Student: The target is dephospho-CoA kinase from Gammaproteobacteria.

Target sequence: MWTLGLTGGIGSGKSTVSALFQQLGITVVDADVVARQVVQPGTNGLAAIVSRHGRSLLLDDGSLNRAKLRDIIFADESEKQWLNALLHPLIRTEMFTQLEQAQSAYAILEAPLLFENSLDKYCQRTLLIDVPETVQISRTCARDNITEQQAQAILKAQMSRQDKVAKANDIISNAGVIADLSAKVSLYHQNYLHLANLHSR

Starting minibinder sequence: MRRRFSEDFEDLSEEELRRRFEEDERELYRRIREALGLESESEAEALFRRYLNGDASVTRYSKLLFRLFEGEFGGFWWPILVILRP

Modelled complex:
């Protein structure tokens, strides 16, 4: 499956662009959703966690007791390593399964930390939803009721905007109005349809 | 510096994985201290552990603390971060 990686920093409006591609009939696989899915009730991921730590890792409804798991892994470095080694291949397999099962002409792998997690390696092309840092800060402050200093701290903890721009194949600016954004998405969508067809899916 | 999601952990020794986690923890507590104006990194650690335990006294900071955690741990430790989100 020809796969577009879709990303954007905090406050970029990546979810708005994702919704526009979905309206065009494109399957979107959300990497964070997949990560949670691999430890849902009935999964091998949850079974392995329970086998290692016991049934205290289950809540009454059969779901993962995340508070208990947090206590275990933050008390013991080897348990952090074990859990990470369990989850990486499970998530990778499930992401590929969902991308290959997509019924659209191409599929999107959506992740807020696409580049930071090296998920771009699984994509044929990447699209960054970009806004100036001042817009990121103001949108984040307004949405989350935090100070500018706190919003700045979040930005500093992520890959820089400059580095993301350098890594991305395509960039859509979302500093303007929604009508301009929809037109840009439609234009890139036509190009991605063409690229996916050349890939001979 | 970059962190890789896929096979990075399979290529690293237990000692290197421990070192990476400890570096990320130190940087996380430094960023929390600065963002909240705390006096020490020990205070930042105590606050972060209360957040992880779902302590209501730090609920107002939950989005900020998660985003700082995501920024420092989102590379190699990303799966743990996502499944442990309060």
């Amino acid at each position: 499956m020809w796969t577009l990686g879709l990303t954007g920093g905090i406050g970029s409006g990546k979810s708005t662009v994702s919704a526009l591609f979905q309206q065009l009939g494109i399957t979107v696989v959300d990497a964070d959703v997949v990560a949670r899915q691999v430890v849902q009730p009935g999964t091998n991921g949850l079974a392995a966690i329970v086998s290692r730590h016991g049934r205290s890792l289950l809540l009454d409804d059969g779901s993962l007791n995340r508070a208990k798991l947090r206590d275990i892994i933050f008390a013991d470095e080897s348990e952090k390593q074990w859990l990470n080694a369990l989850l990486h291949p499970l998530i990778r397999t499930e992401m590929f399964t969902q991308l290959e099962q997509a019924q659209s002409a191409y599929a999107i792998l959506e992740a807020p930390l696409l580049f930071e997690n090296s998920l771009d390696k699984y994509c044929q092309r990447t699209l960054l939803i970009d806004v100036p840092e001042t817009v990121q800060i103001s949108r984040t402050c307004a949405r989350d009721n935090i100070t500018e200093q706190q919003a700045q701290a979040i930005l500093k903890a992520q890959m820089s905007r400059q580095d993301k721009v350098a890594k991305a194949n395509d960039i859509i600016s979302n500093a303007g109005v929604i009508a301009d954004l929809s037109a840009k998405v439609s234009l890139y969508h036509q190009n991605y349809l063409h690229l996916a067809n050349l890939h001979s899916r | 510096m970059r962190r890789r999601f896929s096979e990075d952990f399979e290529d690293l020794s237990e000692e290197e994985l421990r070192r990476r986690f400890e570096e990320d923890e130190r940087e996380l507590y430094r960023r929390i201290r600065e963002a909240l104006g705390l006096e020490s990194e020990s205070e930042a650690e105590a606050l972060f552990r209360r957040y992880l335990n779902g302590d209501a006294s730090v609920t107002r900071y939950s989005k900020l603390l998660f985003r700082l955690f995501e920024g420092e741990f989102g590379g190699f430790w990303w799966p743990i971060l996502v499944i442990l989100r309060p």

Tutor: All structures and binding changes here are computed predictions, not measurements.

Student: What does the first step, the binder swap V82I, do?

Tutor: The modelled interface improves, making this the current lead. In the binder's fourth helix, both valine and isoleucine rest against the target's D32, A35 and R36. The extra carbon probably fills that spot more snugly. Elsewhere, the backbone of the binder's own A35 gains a hydrogen bond to target Q150.

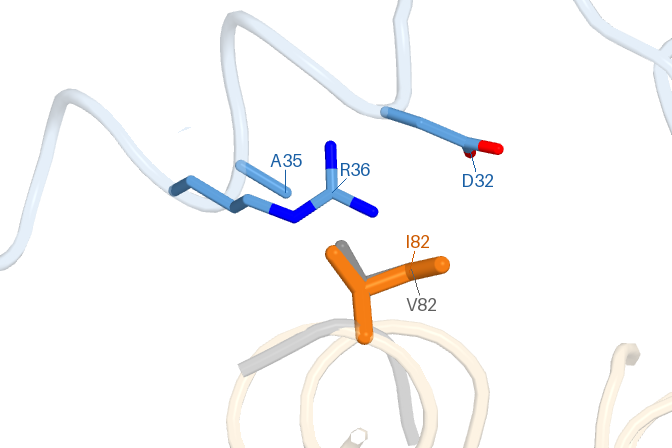
V82I beside target D32, A35 and R36, with the old side chain gray, the new one orange and target residues blue. The close-ups each come from a single predicted structure, whose polar contacts are dashed; some don't hold up in repeat predictions, and the text doesn't count them.

Student: What about F5Y, in the opening loop?

Tutor: The modelled interface is essentially unchanged, so F5 stays. Phenylalanine touches target E116, while tyrosine, with its added hydroxyl, finds no lasting partner. That contact seems to matter little.

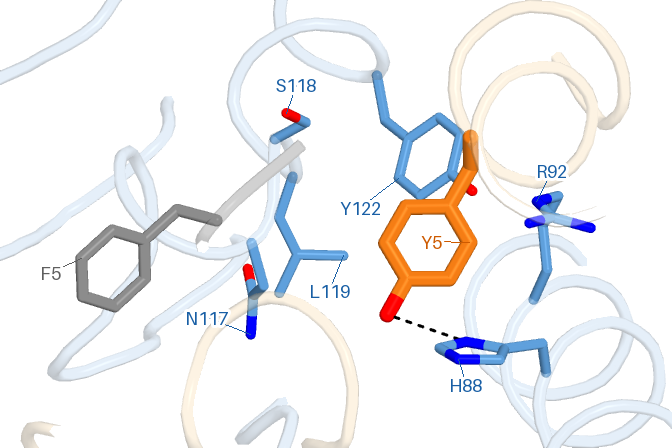
F5Y near target H88, N117, S118 and L119, with the old binder overlaid on the new pose.

Student: And L17E, R31K and L52V together?

Tutor: They leave the modelled interface about level and are dropped. In the first helix, E17 only grazes target Q81, which leucine leans on, while K31 keeps arginine's contact with target A157. In the second helix, V52 still meets target R70 and F74. Its hydrogen bond to R70 also survives, as a bond made by the backbone often can.

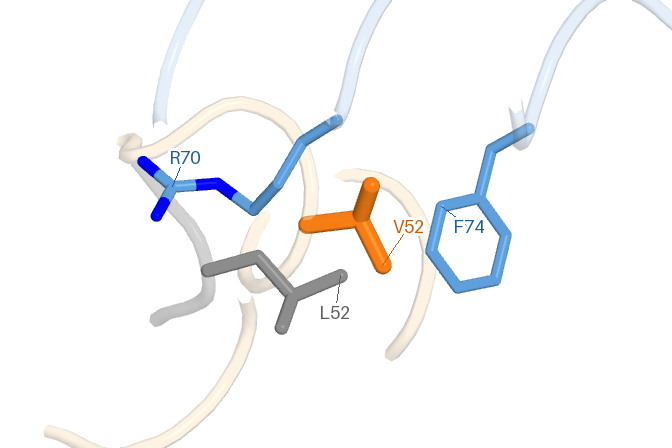
L52V beside target R70 and F74.

Student: How do R18V, L68F and L81V fare?

Tutor: The modelled interface deteriorates, and the current lead stands. L68, in the third helix, sits against target A153 and I154. Phenylalanine reaches I10, I154 and Q158 instead, and the binder shifts. V18 settles against target Q81, which arginine only brushes, and position 81 has no stable contact either way. The ring may be too bulky at 68, but this step cannot separate the three swaps.

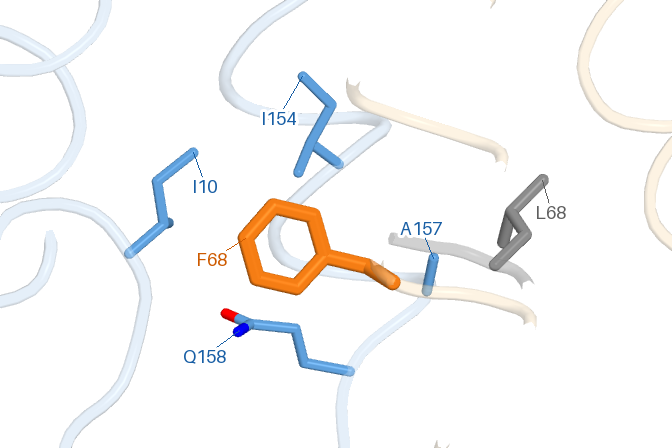
L68F among target I10, I154, A157 and Q158, with the old binder overlaid on the new pose.

Student: What happens with L17R, L64V and E72V?

Tutor: This step improves the modelled interface, and all three join the current lead. In the third helix, V64 keeps leucine's contact with target Q150 but exchanges I154 for I146. R17 lies against target Q81 as leucine does, and position 72 still just skims target A157. A smaller hydrophobic group at 64 or the removal of a charge at 72 could help, though neither is tested alone.

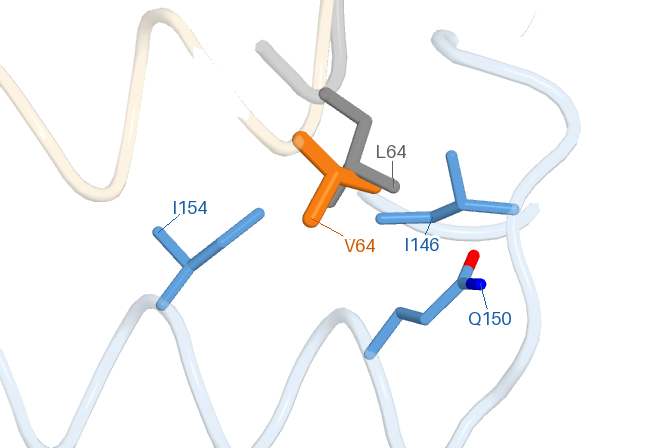
L64V beside target I146, Q150 and I154.

Student: Suppose the swaps are S6Y, F9W, E34Y and W77Y.

Tutor: There is no real change in the modelled interface, so the set is left behind. In the opening loop, Y6 meets target H88 and N117, where serine only brushes S118, while W9 keeps target N84 but loses A85 and H88. Y34 turns a glancing contact with target Q149 into packing and a backbone hydrogen bond, and position 77 stays on target N84. Gains and losses may cancel.

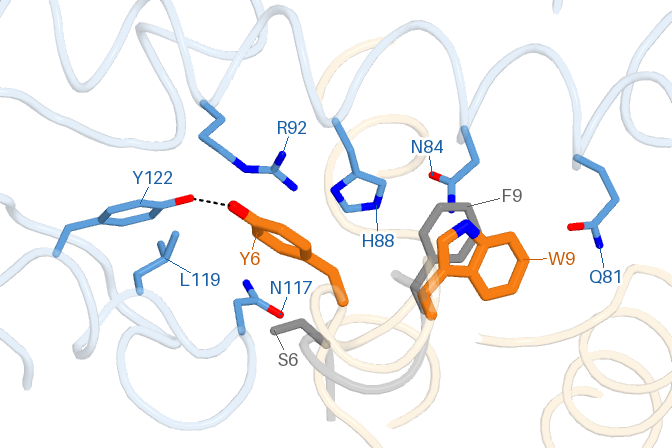
S6Y and F9W near target N84, H88 and N117.

Student: Does E10D make a difference?

Tutor: The modelled interface holds steady, and E10 remains. Neither acid has a persistent target contact from this loop position, so shortening the side chain plausibly costs nothing.

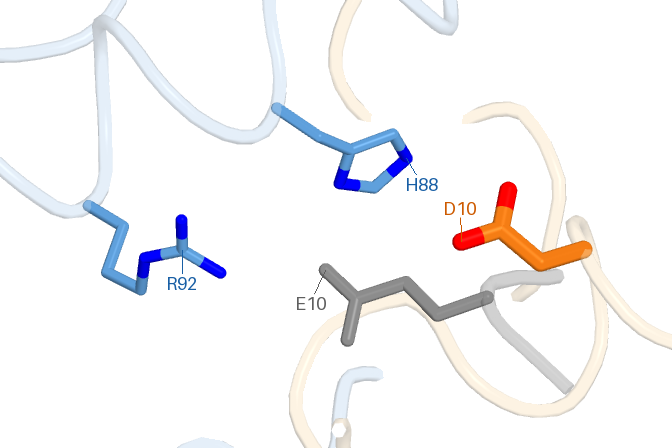
E10D near target H88 and R92.

Student: What does W77Y do alone?

Tutor: Again the modelled interface is much the same, so W77 is retained. Either ring, in the loop before the fourth helix, lies on target N84. Tyrosine adds a hydrogen bond to target Q81, but such bonds compete with water and often bring little net gain.

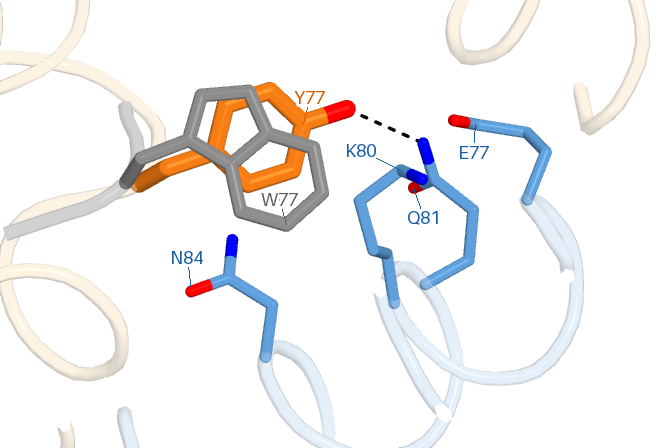
W77Y beside target E77, K80, Q81 and N84.

Student: How about E7P, F21M and L84K?

Tutor: With these the modelled interface deteriorates, and none is kept. L84, in the fourth helix, nestles against target L69, R70 and I73. Lysine loses those contacts, and the binder repositions. M21 spreads over target E77, K80, Q81 and N84, where phenylalanine only grazes E77, and position 7 has no lasting partner before or after. The likeliest cause is a positive charge placed by a greasy patch and an arginine, although L84K is not isolated.

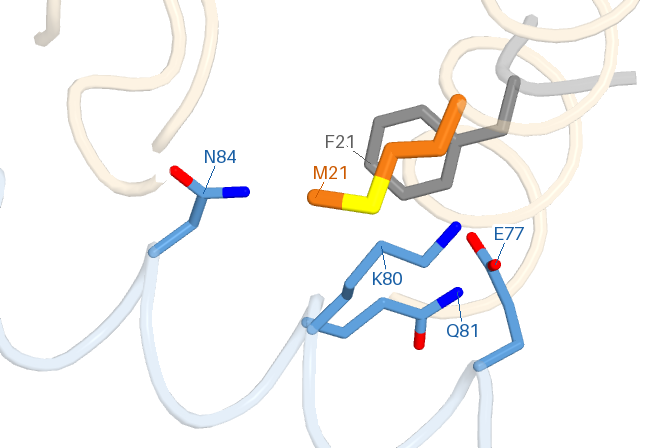
F21M beside target E77, K80, Q81 and N84.

Student: What comes of L52I, K63S and L68Y?

Tutor: The modelled interface deteriorates sharply, so the current lead stays. K63, in the third helix, forms a salt bridge with target D144. In the altered pose, serine instead bonds to the backbone of target I154 and touches Q158. Y68 loses leucine's hold on target A153 and I154, while I52 keeps the backbone bond to target R70 but leaves F74. The blame cannot be divided, but a ring at 68 again accompanies a setback.

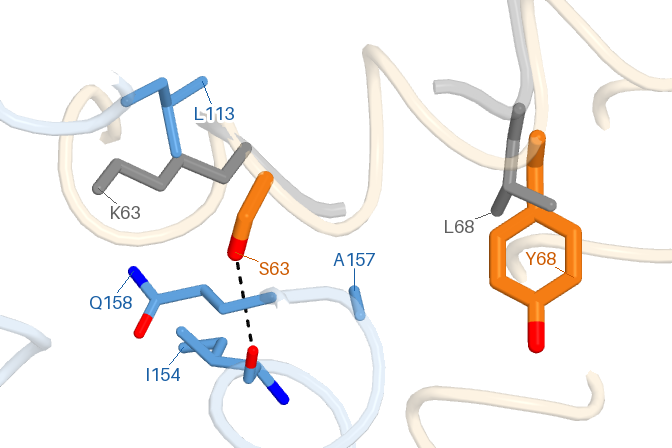
K63S and L68Y near target L113, I154, A157 and Q158, with the old binder overlaid on the new pose.

Student: And F9W by itself?

Tutor: The modelled interface improves, and W9 enters the current lead. Oddly, phenylalanine touches target N84, A85 and H88, whereas tryptophan has no consistent contact, so its own packing does not explain the gain. The effect may be indirect: the backbones of binder F5 and G75 gain hydrogen bonds to target S118 and N117, respectively. Its companion swaps in the earlier step may mask the benefit.

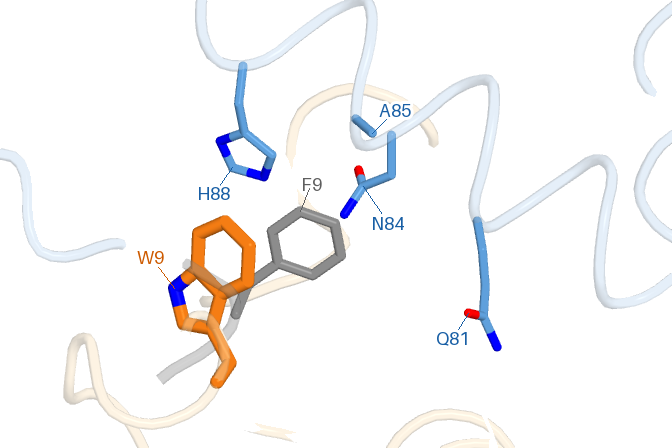
F9W near target Q81, N84, A85 and H88.

Student: What follows from F76W, P79W and I80F?

Tutor: On balance the modelled interface is unchanged, and they are set aside. Loop position 76 bonds to target N84 and H88 through its backbone with either ring. In the fourth helix, W79 keeps target L87 but trades proline's H88 and I91 for I73, K80, L83 and N84. F80 leaves target K80, L83 and N84 for F74. The binder shifts, apparently redistributing its packing without bettering it.

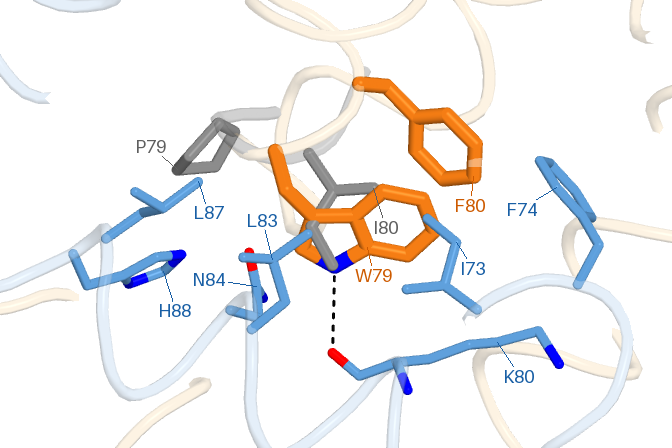
P79W and I80F among target I73, F74, K80, L83, N84 and L87.

Student: What is the effect of R67V?

Tutor: The modelled interface deteriorates badly, and the swap is discarded. Arginine, in the third helix, lies against target I154, and valine touches both I154 and Q158, so the local contacts hardly explain it. Binder K63 does end up near the like charge of target R143. Valine's short, branched side chain may also suit this stretch of helix poorly.

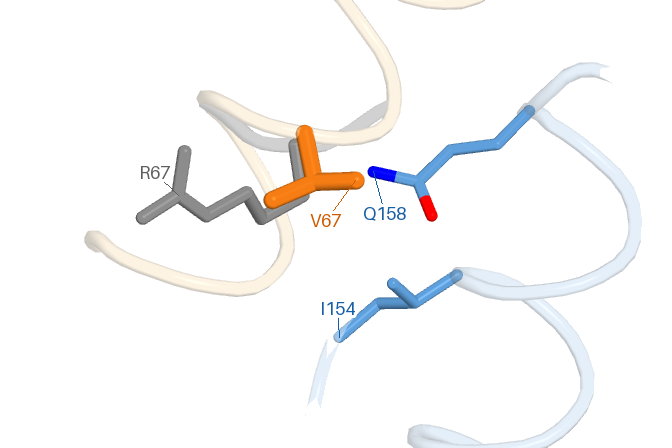
R67V beside target I154 and Q158.

Student: And L68I, next door?

Tutor: Here too the modelled interface deteriorates greatly, so L68 stays. Leucine presses on target A153, while isoleucine merely skims A153 and A157. The two are the same size but branch at different points, which suggests that this site depends on shape as well as hydrophobicity.

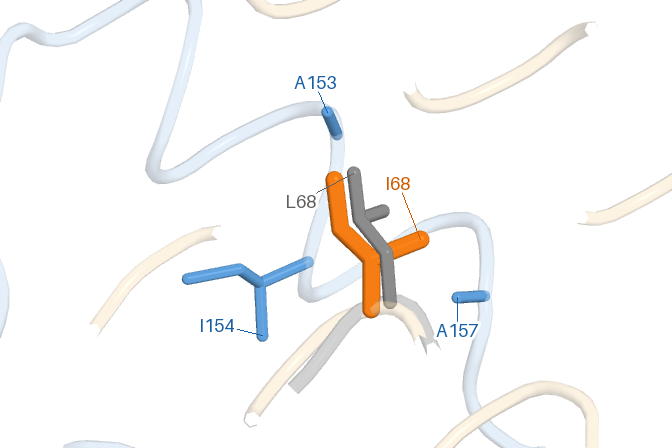
L68I beside target A153, I154 and A157.

Student: Where do R2E, R19E and L81V take us?

Tutor: The modelled interface improves, and all three go into the current lead. These positions, in the opening loop, first helix and fourth helix, make no sustained target contact before or after, so contacts offer no explanation. Replacing arginines with glutamates makes the binder more negative, which might suit the target's basic residues at a distance.

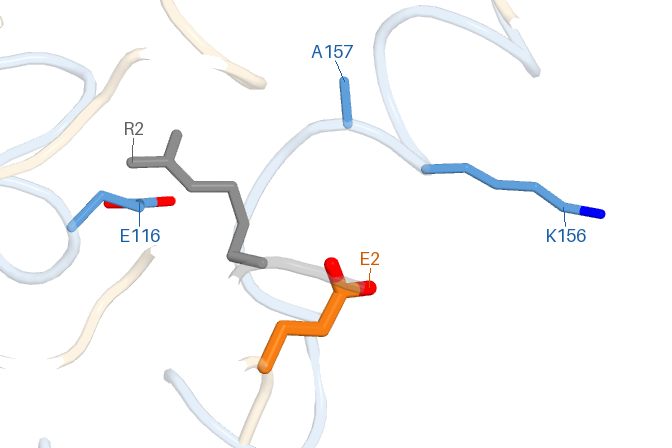
R2E with target E116, K156 and A157.

Student: What about R31L, R67E, E70Y and R85A?

Tutor: Together they improve the modelled interface and are carried forward. In the third helix, E70 touches target L113 but sits near D32, another acid. Tyrosine keeps L113, adds P112 and hydrogen bonds to D32, plausibly turning repulsion into attraction. L31 lies against target K156 and A157, replacing arginine's bond to the K156 backbone. E67 keeps target I154 and adds I10. Binder A85 makes a backbone hydrogen bond to target R66, which arginine only brushes. No single swap can claim the credit, but position 67 evidently need not be positive in this setting.

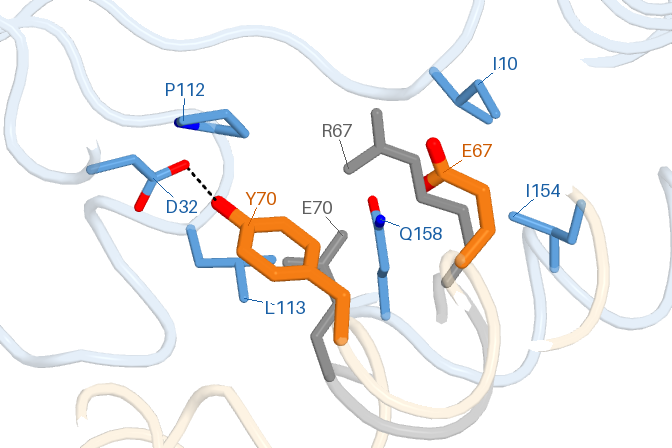
E70Y and R67E among target I10, D32, P112, L113 and I154.

Student: Which design is best overall?

Tutor: This last one, whose modelled interface is confidently predicted and far better than the start's. It carries R2E, F9W, L17R, R19E, R31L, L64V, R67E, E70Y, E72V, L81V, V82I and R85A.

Final sequence: MERRFSEDWEDLSEEERRERFEEDERELYRLIREALGLESESEAEALFRRYLNGDASVTRYSKVLFELFYGVFGGFWWPIVIILAP

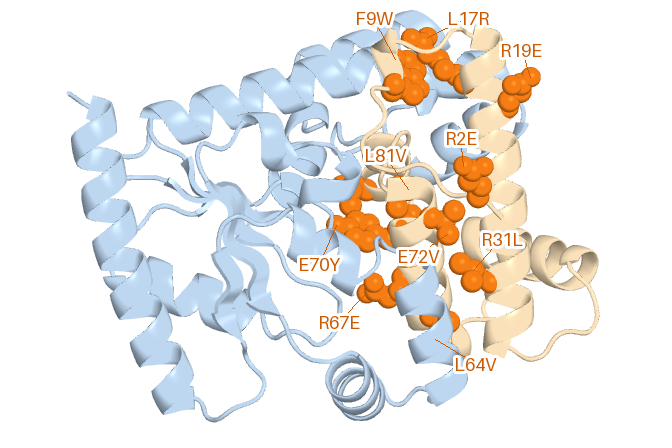
The whole final complex, with the target pale blue, the binder pale orange and side chains that differ from the start as orange spheres.

Student: So what does this target want from a binder?

Tutor: The predictions favor a hydrophobic face on the fourth helix. Binder W78, P79, I80, I82, I83 and L84 cover a target surface that includes A35, V39, L69, I73, L87 and I91. Isoleucine is preferred to valine at 82, while larger rings at 79 and 80 bring no evident gain. Around this core, the backbones of binder L52, G74 and F76 bond to target R70, N117, N84 and H88.

In the third helix, they favor leucine at 68 against target A153 and I154, and apparently a long, polar side chain at 67. Valine at 64 and a tyrosine at 70 that can bond to target D32 belong to favorable combinations, as does a more negative binder surface. Tryptophan at 9 helps even as a lone swap.

The predictions argue most clearly against valine at 67 and isoleucine at 68. With less certainty, since those swaps come in groups, they also discourage rings at 68, serine in place of K63 by target D144, and lysine in the hydrophobic seat of L84.